Side-chain swaps in a minibinder against a WYL domain-containing protein

Target, WYL domain-containing protein: MDNKEIKILYTNWKGETTIRRIIPKKIVFESNEWHKEEQWCLRAHDCDKDTERTFACKDIKQWTID

Starting binder: SNKNNLKILLTFLFLMFIYFLKQGDEEGLKNAKDSLKEILKNDKELFEEAKKAFIEYAKKQGDKELVEKIKKIIEEVEKEAQ

A model of the two together, with the target as the first chain:
């Protein structure tokens, strides 16, 4: 109950599409060293790597809640 | 389509708000509120869509207290933008 894990189908910069287990934390509109154009991003805890990561929202292809 | 991706984002925003409100997670609520501020700052049209969807979703949950909490958060975000 304290950790609501969600699975997303995410496409990385190489075009590889994989399932990621995440806990969503925050939505930001930003640029960074990996993408110079500002775009919508989801900051989330990556449960597989046990770390905070940023996902480009345009690359989240599907999600499941259960 | 970009509009469909933004609706996916709104879905995650709603899940974060509902979850954090139910758990009383003040840090999570602050992050969710900051997400609304980010939307308003960068896309007023998207913010207006999010506001309507947020209130409709809360009403469908049948929880009057939730509806009022969501309305207050939206009001605070709008006031801070003035």

All structures, and every verdict on whether a swap strengthened, weakened or preserved binding, came from computation rather than measurement.

1. The first round combined N42I in binder helix 2 with L46V in helix 3. Both original residues lay against target W40, and N42 also met target F29. Predicted affinity decreased, and the starting binder remained the parent sequence. The variant could not be placed reliably, leaving the cause unclear.

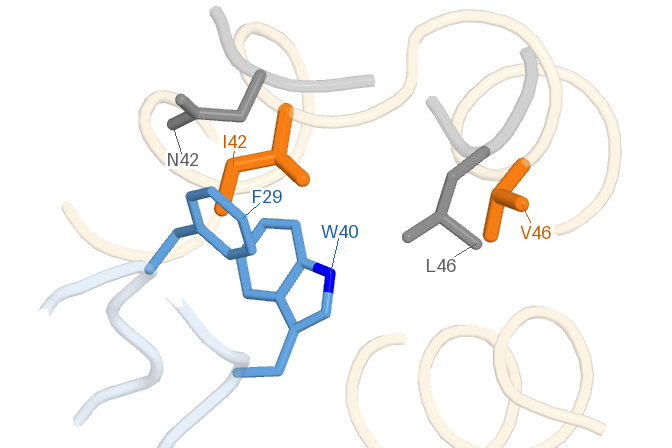
N42I and L46V overlaid on the earlier pose near target F29 and W40, with old side chains gray, new ones orange and target residues blue. These views use one predicted model apiece and draw its polar contacts as dashes; the text goes by what most predictions agree on, which may be fewer bonds.

2. N5R and F20N were made in helix 1, where N5 had no steady partner and F20 only grazed target P24. Predicted affinity was essentially unchanged, and neither swap was kept. R5 reached target W40 and N20 brushed target K4, while binder Y19 lost its hydrogen bond to the target N3 backbone. Gain and loss may have offset each other.

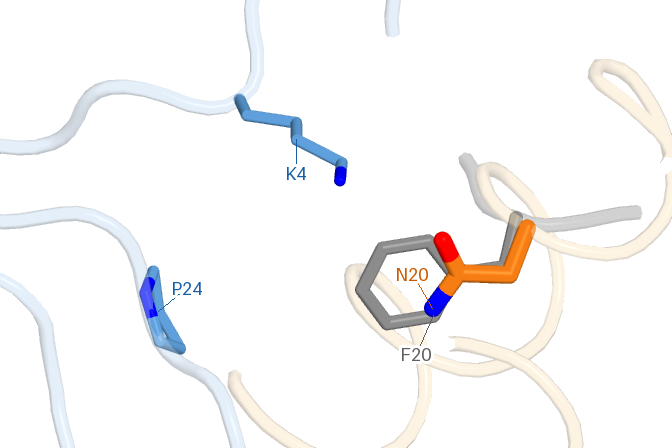
F20N with target K4 and P24.

3. N5Y changed the same unengaged binder position, alongside N31I in helix 2, where the asparagine rested on target K26. By the model, this variant was less likely to bind, and it was dropped. No dependable pose emerged to show which swap was responsible.

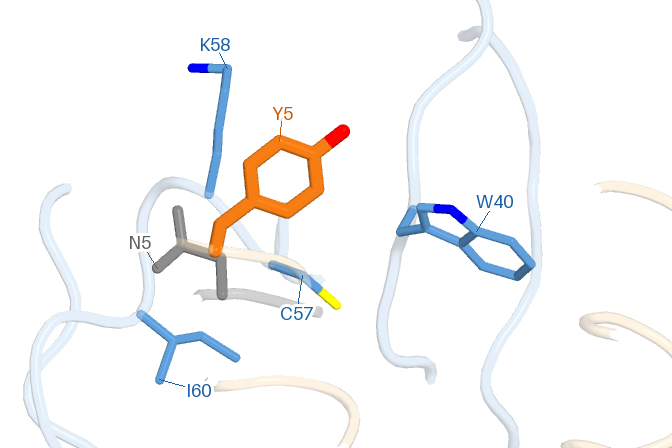
N5Y with target W40, C57, K58 and I60.

4. N31W alone replaced the asparagine beside target K26. Predicted affinity was far lower, so the parent sequence stood. The binding geometry was uncertain, although a bulky indole may be hard to accommodate where a small polar side chain had sat.

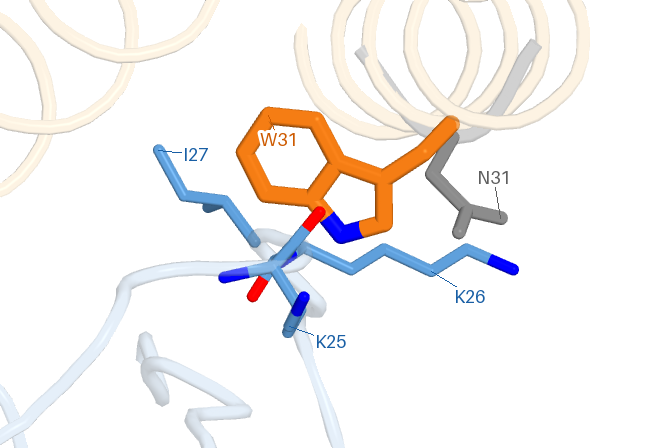
N31W overlaid on the earlier pose near target K25, K26 and I27.

5. I8K was paired with S35P. Binder I8 had leaned on target W63, while S35 touched target I27 and hydrogen-bonded to its backbone. Predicted affinity increased, and both swaps entered the parent sequence. The pose shifted, putting P35 against target W40 and leaving K8 only skimming W63. Binder F12, L15 and M16 gained target C57, W63 and L42, respectively, while F12 left target I6 and P24, and binder L9 left I27. Reseating these hydrophobic side chains may explain the gain, which cannot be assigned to either swap alone.

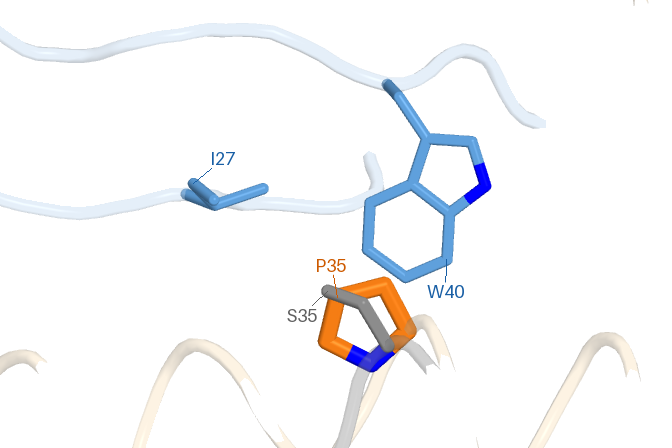
S35P with target I27 and W40, the old binder overlaid on the new pose.

6. Y19L and F20W altered neighboring binder aromatics. Y19 had contacted target K4, I6, P24 and I65 and hydrogen-bonded to the K4 backbone; F20 lay on target P24 and K25. The variant was predicted to bind much more weakly and was discarded. Its placement was unresolved, but leucine lacks tyrosine's ring and hydroxyl, which plausibly contributed.

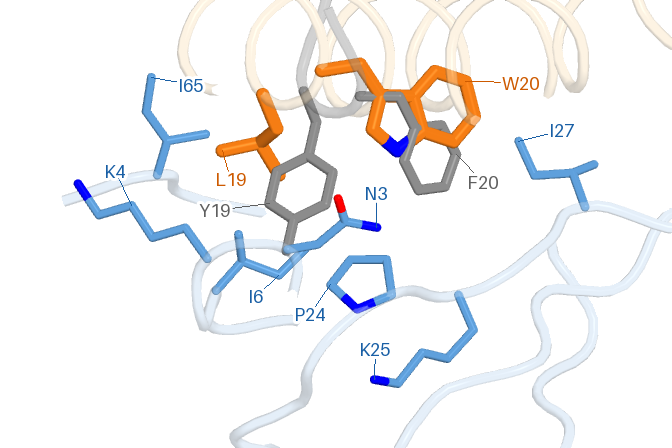
Y19L and F20W with target K4, I6, P24, K25 and I65.

7. Y19H came with Q23T. Like Y19, binder Q23 hydrogen-bonded to the target K4 backbone, and it also touched target N3 and K4. Predicted affinity was lower, and the pair was set aside. H19 retained its hydrogen bond but lost target I65, and T23 merely touched K4. Binder D25 and N31 lost hydrogen bonds to target N3 and I27, respectively. The shorter side chains probably supported this polar network less well.

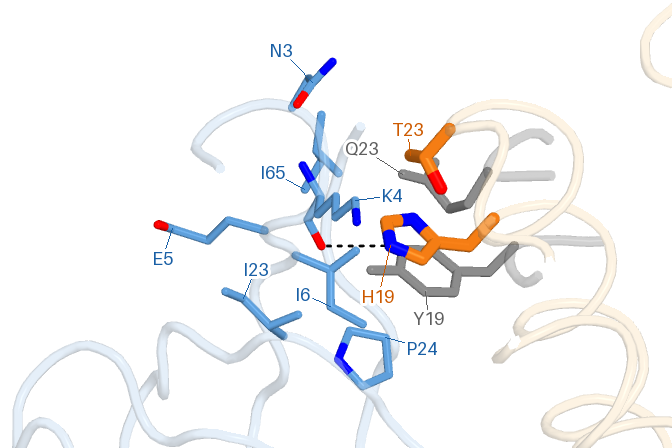
Y19H and Q23T with target N3, K4, I6, P24 and I65.

8. L15F and E38R replaced a leucine lying on target W63 and I65 and a glutamate that scarcely reached target W40. This binder was predicted to bind more tightly and became the parent sequence. F15 sat against W63, and R38 lay along target F29 and W40. Both a phenyl ring and arginine's flat, positively charged end suit aromatic partners, so either could have helped.

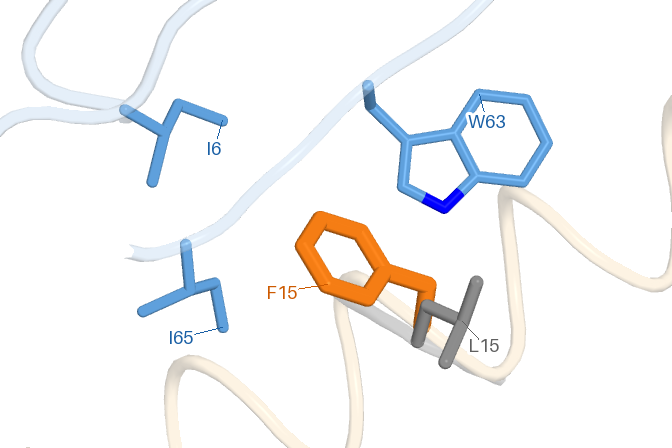
L15F with target I6, W63 and I65.

9. M16F exchanged a methionine that contacted target P24 and I27. Predicted affinity decreased, and methionine was retained. F16 kept both partners and added target I6 and L42, so the contacts alone did not explain the result. A flexible chain may fit this hydrophobic surface better than a rigid ring.

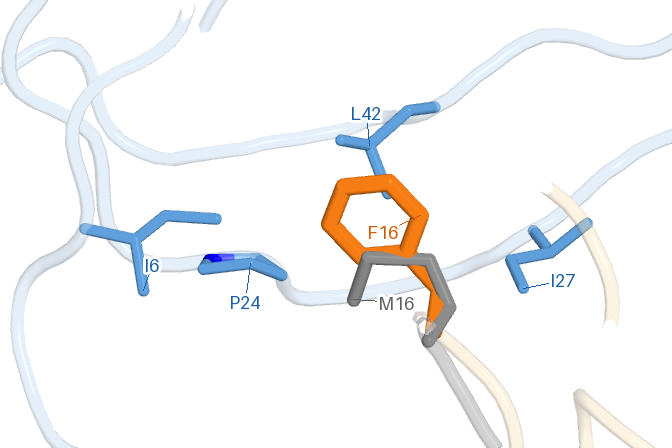
M16F with target I6, P24, I27 and L42.

10. F15T and F20I removed binder rings from target W63 and from target P24 and K25, respectively. The model rated the variant less likely to bind, and it went no further. T15 touched target I65 instead of W63, and I20 added target K26. Binder M16, F17 and Y19 gained hydrophobic contacts, but binder Q23 lost its hold on target N3 and K4. The losses there and at W63 may have outweighed the new packing.

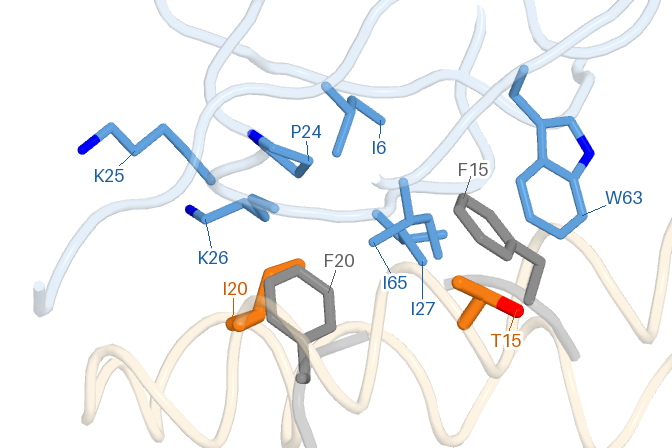
F15T and F20I with target P24, K25, K26, W63 and I65.

11. F20H was combined with N31W. Binder F20 rested on target P24 and K25, while N31 touched target K26 and I27 and hydrogen-bonded to the I27 backbone. Predicted affinity decreased sharply, and both swaps were rejected. No trustworthy pose was obtained. Round 4 made W31 a suspect, although that round used an earlier parent sequence.

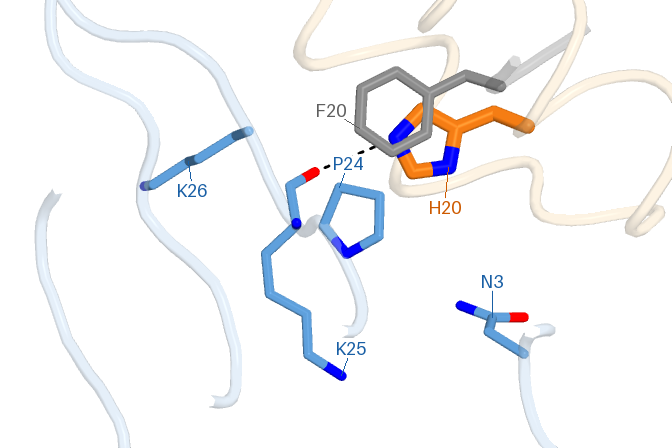
F20H with target N3, P24, K25 and K26.

12. Y19F removed only the hydroxyl from a tyrosine that contacted target N3, K4, I6 and P24 and hydrogen-bonded to the K4 backbone. Weaker binding was predicted, so tyrosine stayed. F19 still met K4, I6 and P24 but lost N3 and the hydrogen bond, and binder Q23 and D25 lost their hydrogen bonds too. The hydroxyl appeared to help organize polar contacts near the target's N-terminus.

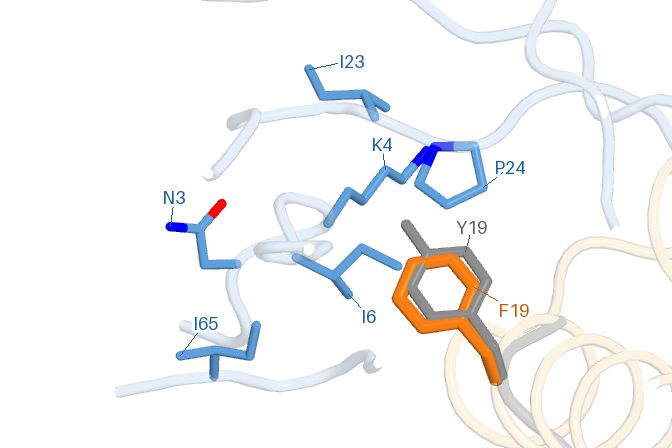
Y19F with target N3, K4, I6 and P24.

13. M16T and Y19V put short, branched residues in place of the methionine on target P24 and I27 and the tyrosine bonded to target K4. Predicted affinity was much lower, and the parent sequence was unchanged. The model settled on no clear arrangement. Both replacements have less reach and favor helices less, and either property could have mattered.

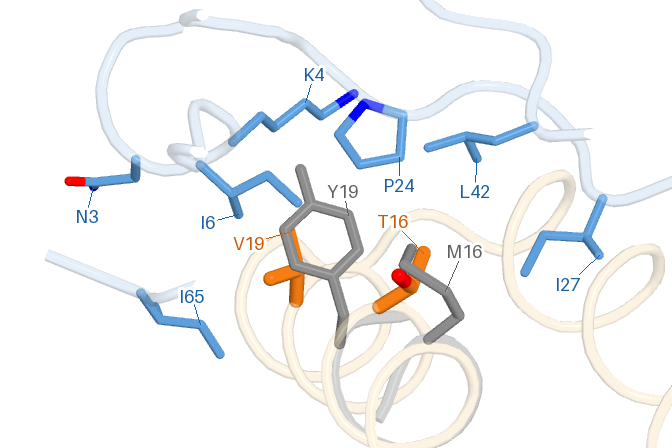
M16T and Y19V with target K4, I6, P24 and I27.

14. L9W and F20M changed a leucine touching target W40 and C57 and the phenylalanine on target P24 and K25. By the model, binding became far less likely, and neither swap was adopted. With no reliable complex to inspect, crowding between binder W9 and target W40 was only a conjecture.

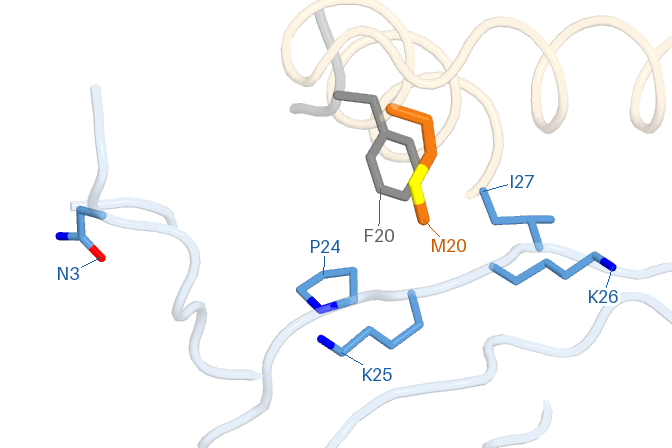
F20M with target P24, K25, K26 and I27.

15. F12L replaced the binder ring that lay against target C57, I60 and W63. Predicted affinity increased greatly, and the swap joined the parent sequence. L12 contacted target I27, C57 and W63. Binder K8 now hydrogen-bonded to the backbone of target K58 and I60, despite the like charge of target K61 nearby. Binder F20 lost target P24, Q23 lost its packing on target K4, and N31 lost its hydrogen bond to I27. The smaller leucine probably let helix 1 settle so that K8 could reach those backbone carbonyls.

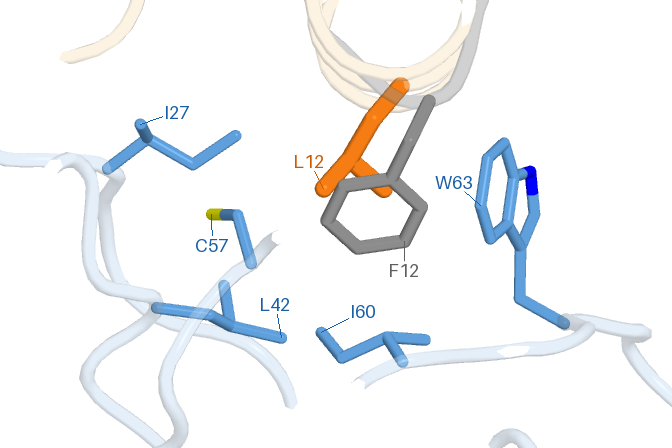
F12L with target I27, L42, C57, I60 and W63.

16. T11V and D25S altered a threonine on target W63 and a loop aspartate hydrogen-bonded to target N3. The pair gave lower predicted affinity and was not kept. V11 still met W63, but S25 had no steady partner and binder Q23 slipped off N3. Weaker engagement of N3 seemed the likelier cause, though the swaps were not tested separately.

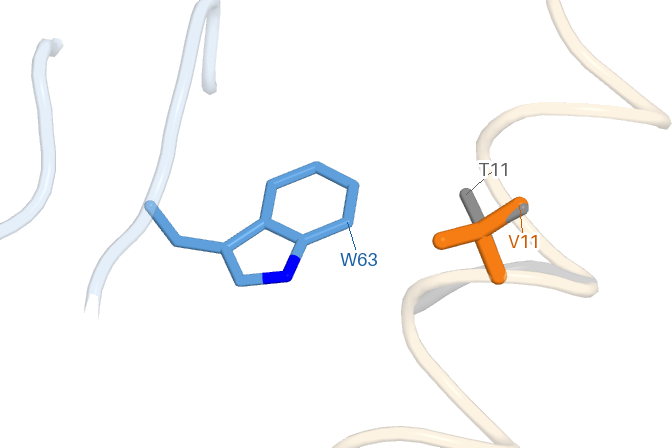
T11V with target W63.

17. N5A accompanied P35G. Binder N5 only brushed target K58, whereas P35 sat against target I27 and W40. Much weaker binding was predicted, and the variant was abandoned. A5 made no lasting contact and G35 hardly reached W40. Despite some gains elsewhere, binder K8 lost its hydrogen bond to K58, L12 lost I27, and M16 lost target K26. Removing the proline ring may have loosened the surrounding packing.

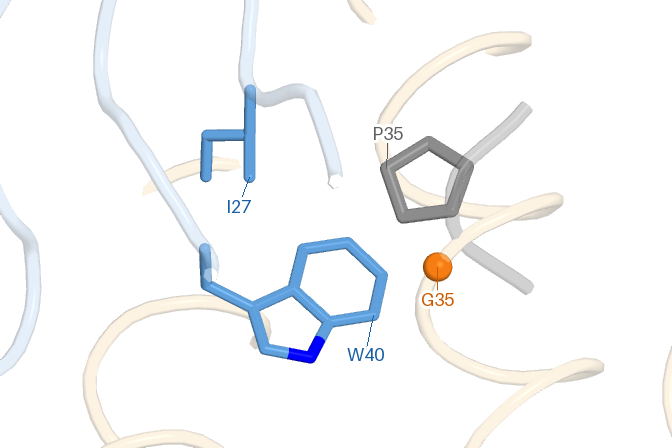
P35G with target I27 and W40.

18. F15L and P35K replaced the phenylalanine now spanning target I6, W63 and I65 and the proline on target I27 and W40. Predicted affinity decreased steeply, so both original residues stayed. L15 kept only W63 and K35 only W40. Among other rearrangements, binder M16 lost target K26 and L42. Reduced hydrophobic coverage at either swapped position could account for the decline.

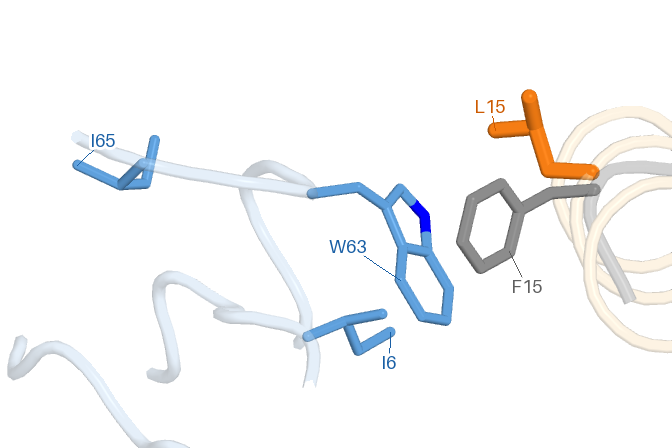
F15L with target I6, W63 and I65.

19. K8E was paired with R38V. Binder K8 had touched target W63 and hydrogen-bonded to the backbone of target K58 and I60, while R38 covered target F29 and W40. Predicted affinity was far lower, and the parent sequence was retained. E8 lay against K58 without either hydrogen bond, and V38 reached only W40. Glutamate complements the nearby target lysines in charge but cannot donate hydrogen bonds to backbone carbonyls. That limitation, the loss of F29, or both probably mattered.

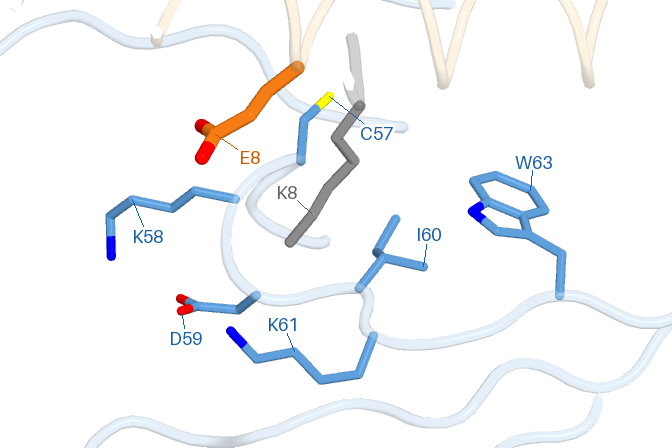
K8E with target K58, I60, K61 and W63.

The best design was that of round 15, carrying I8K, F12L, L15F, S35P and E38R. Its interface was modelled with confidence, and its predicted affinity was far higher than that of the starting binder.

Final binder: SNKNNLKKLLTLLFFMFIYFLKQGDEEGLKNAKDPLKRILKNDKELFEEAKKAFIEYAKKQGDKELVEKIKKIIEEVEKEAQ

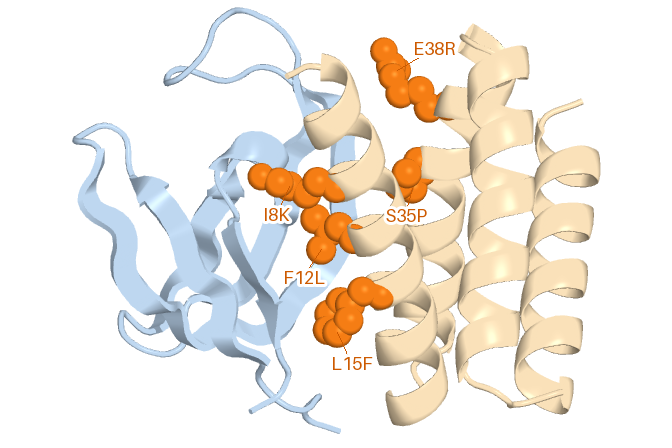
The final complex, with the target pale blue, the binder pale orange and side chains that differ from the start as orange spheres.

The predictions favored a hydrophobic face on binder helix 1 with polar contacts at both ends. At its center, they preferred leucine to phenylalanine at position 12, against target I27, C57 and W63, and methionine to phenylalanine at 16, against target P24, I27 and L42. At one end, binder K8 offered hydrogen bonds to the target backbone at K58 and I60. At the other, binder Y19, with its hydroxyl, joined Q23 and D25 in holding target N3 and K4. Paired swaps also supported an aromatic ring at binder position 15 by target W63, proline at 35 by target I27 and W40, and arginine at 38 across target F29 and W40. The predictions disfavored tryptophan at binder position 31 and, within pairs, glutamate at 8, tryptophan at 9, short aliphatic residues at 19, and glycine or lysine at 35. Fit appeared to matter more than bulk, since a larger side chain could touch more of the target and still lower predicted affinity.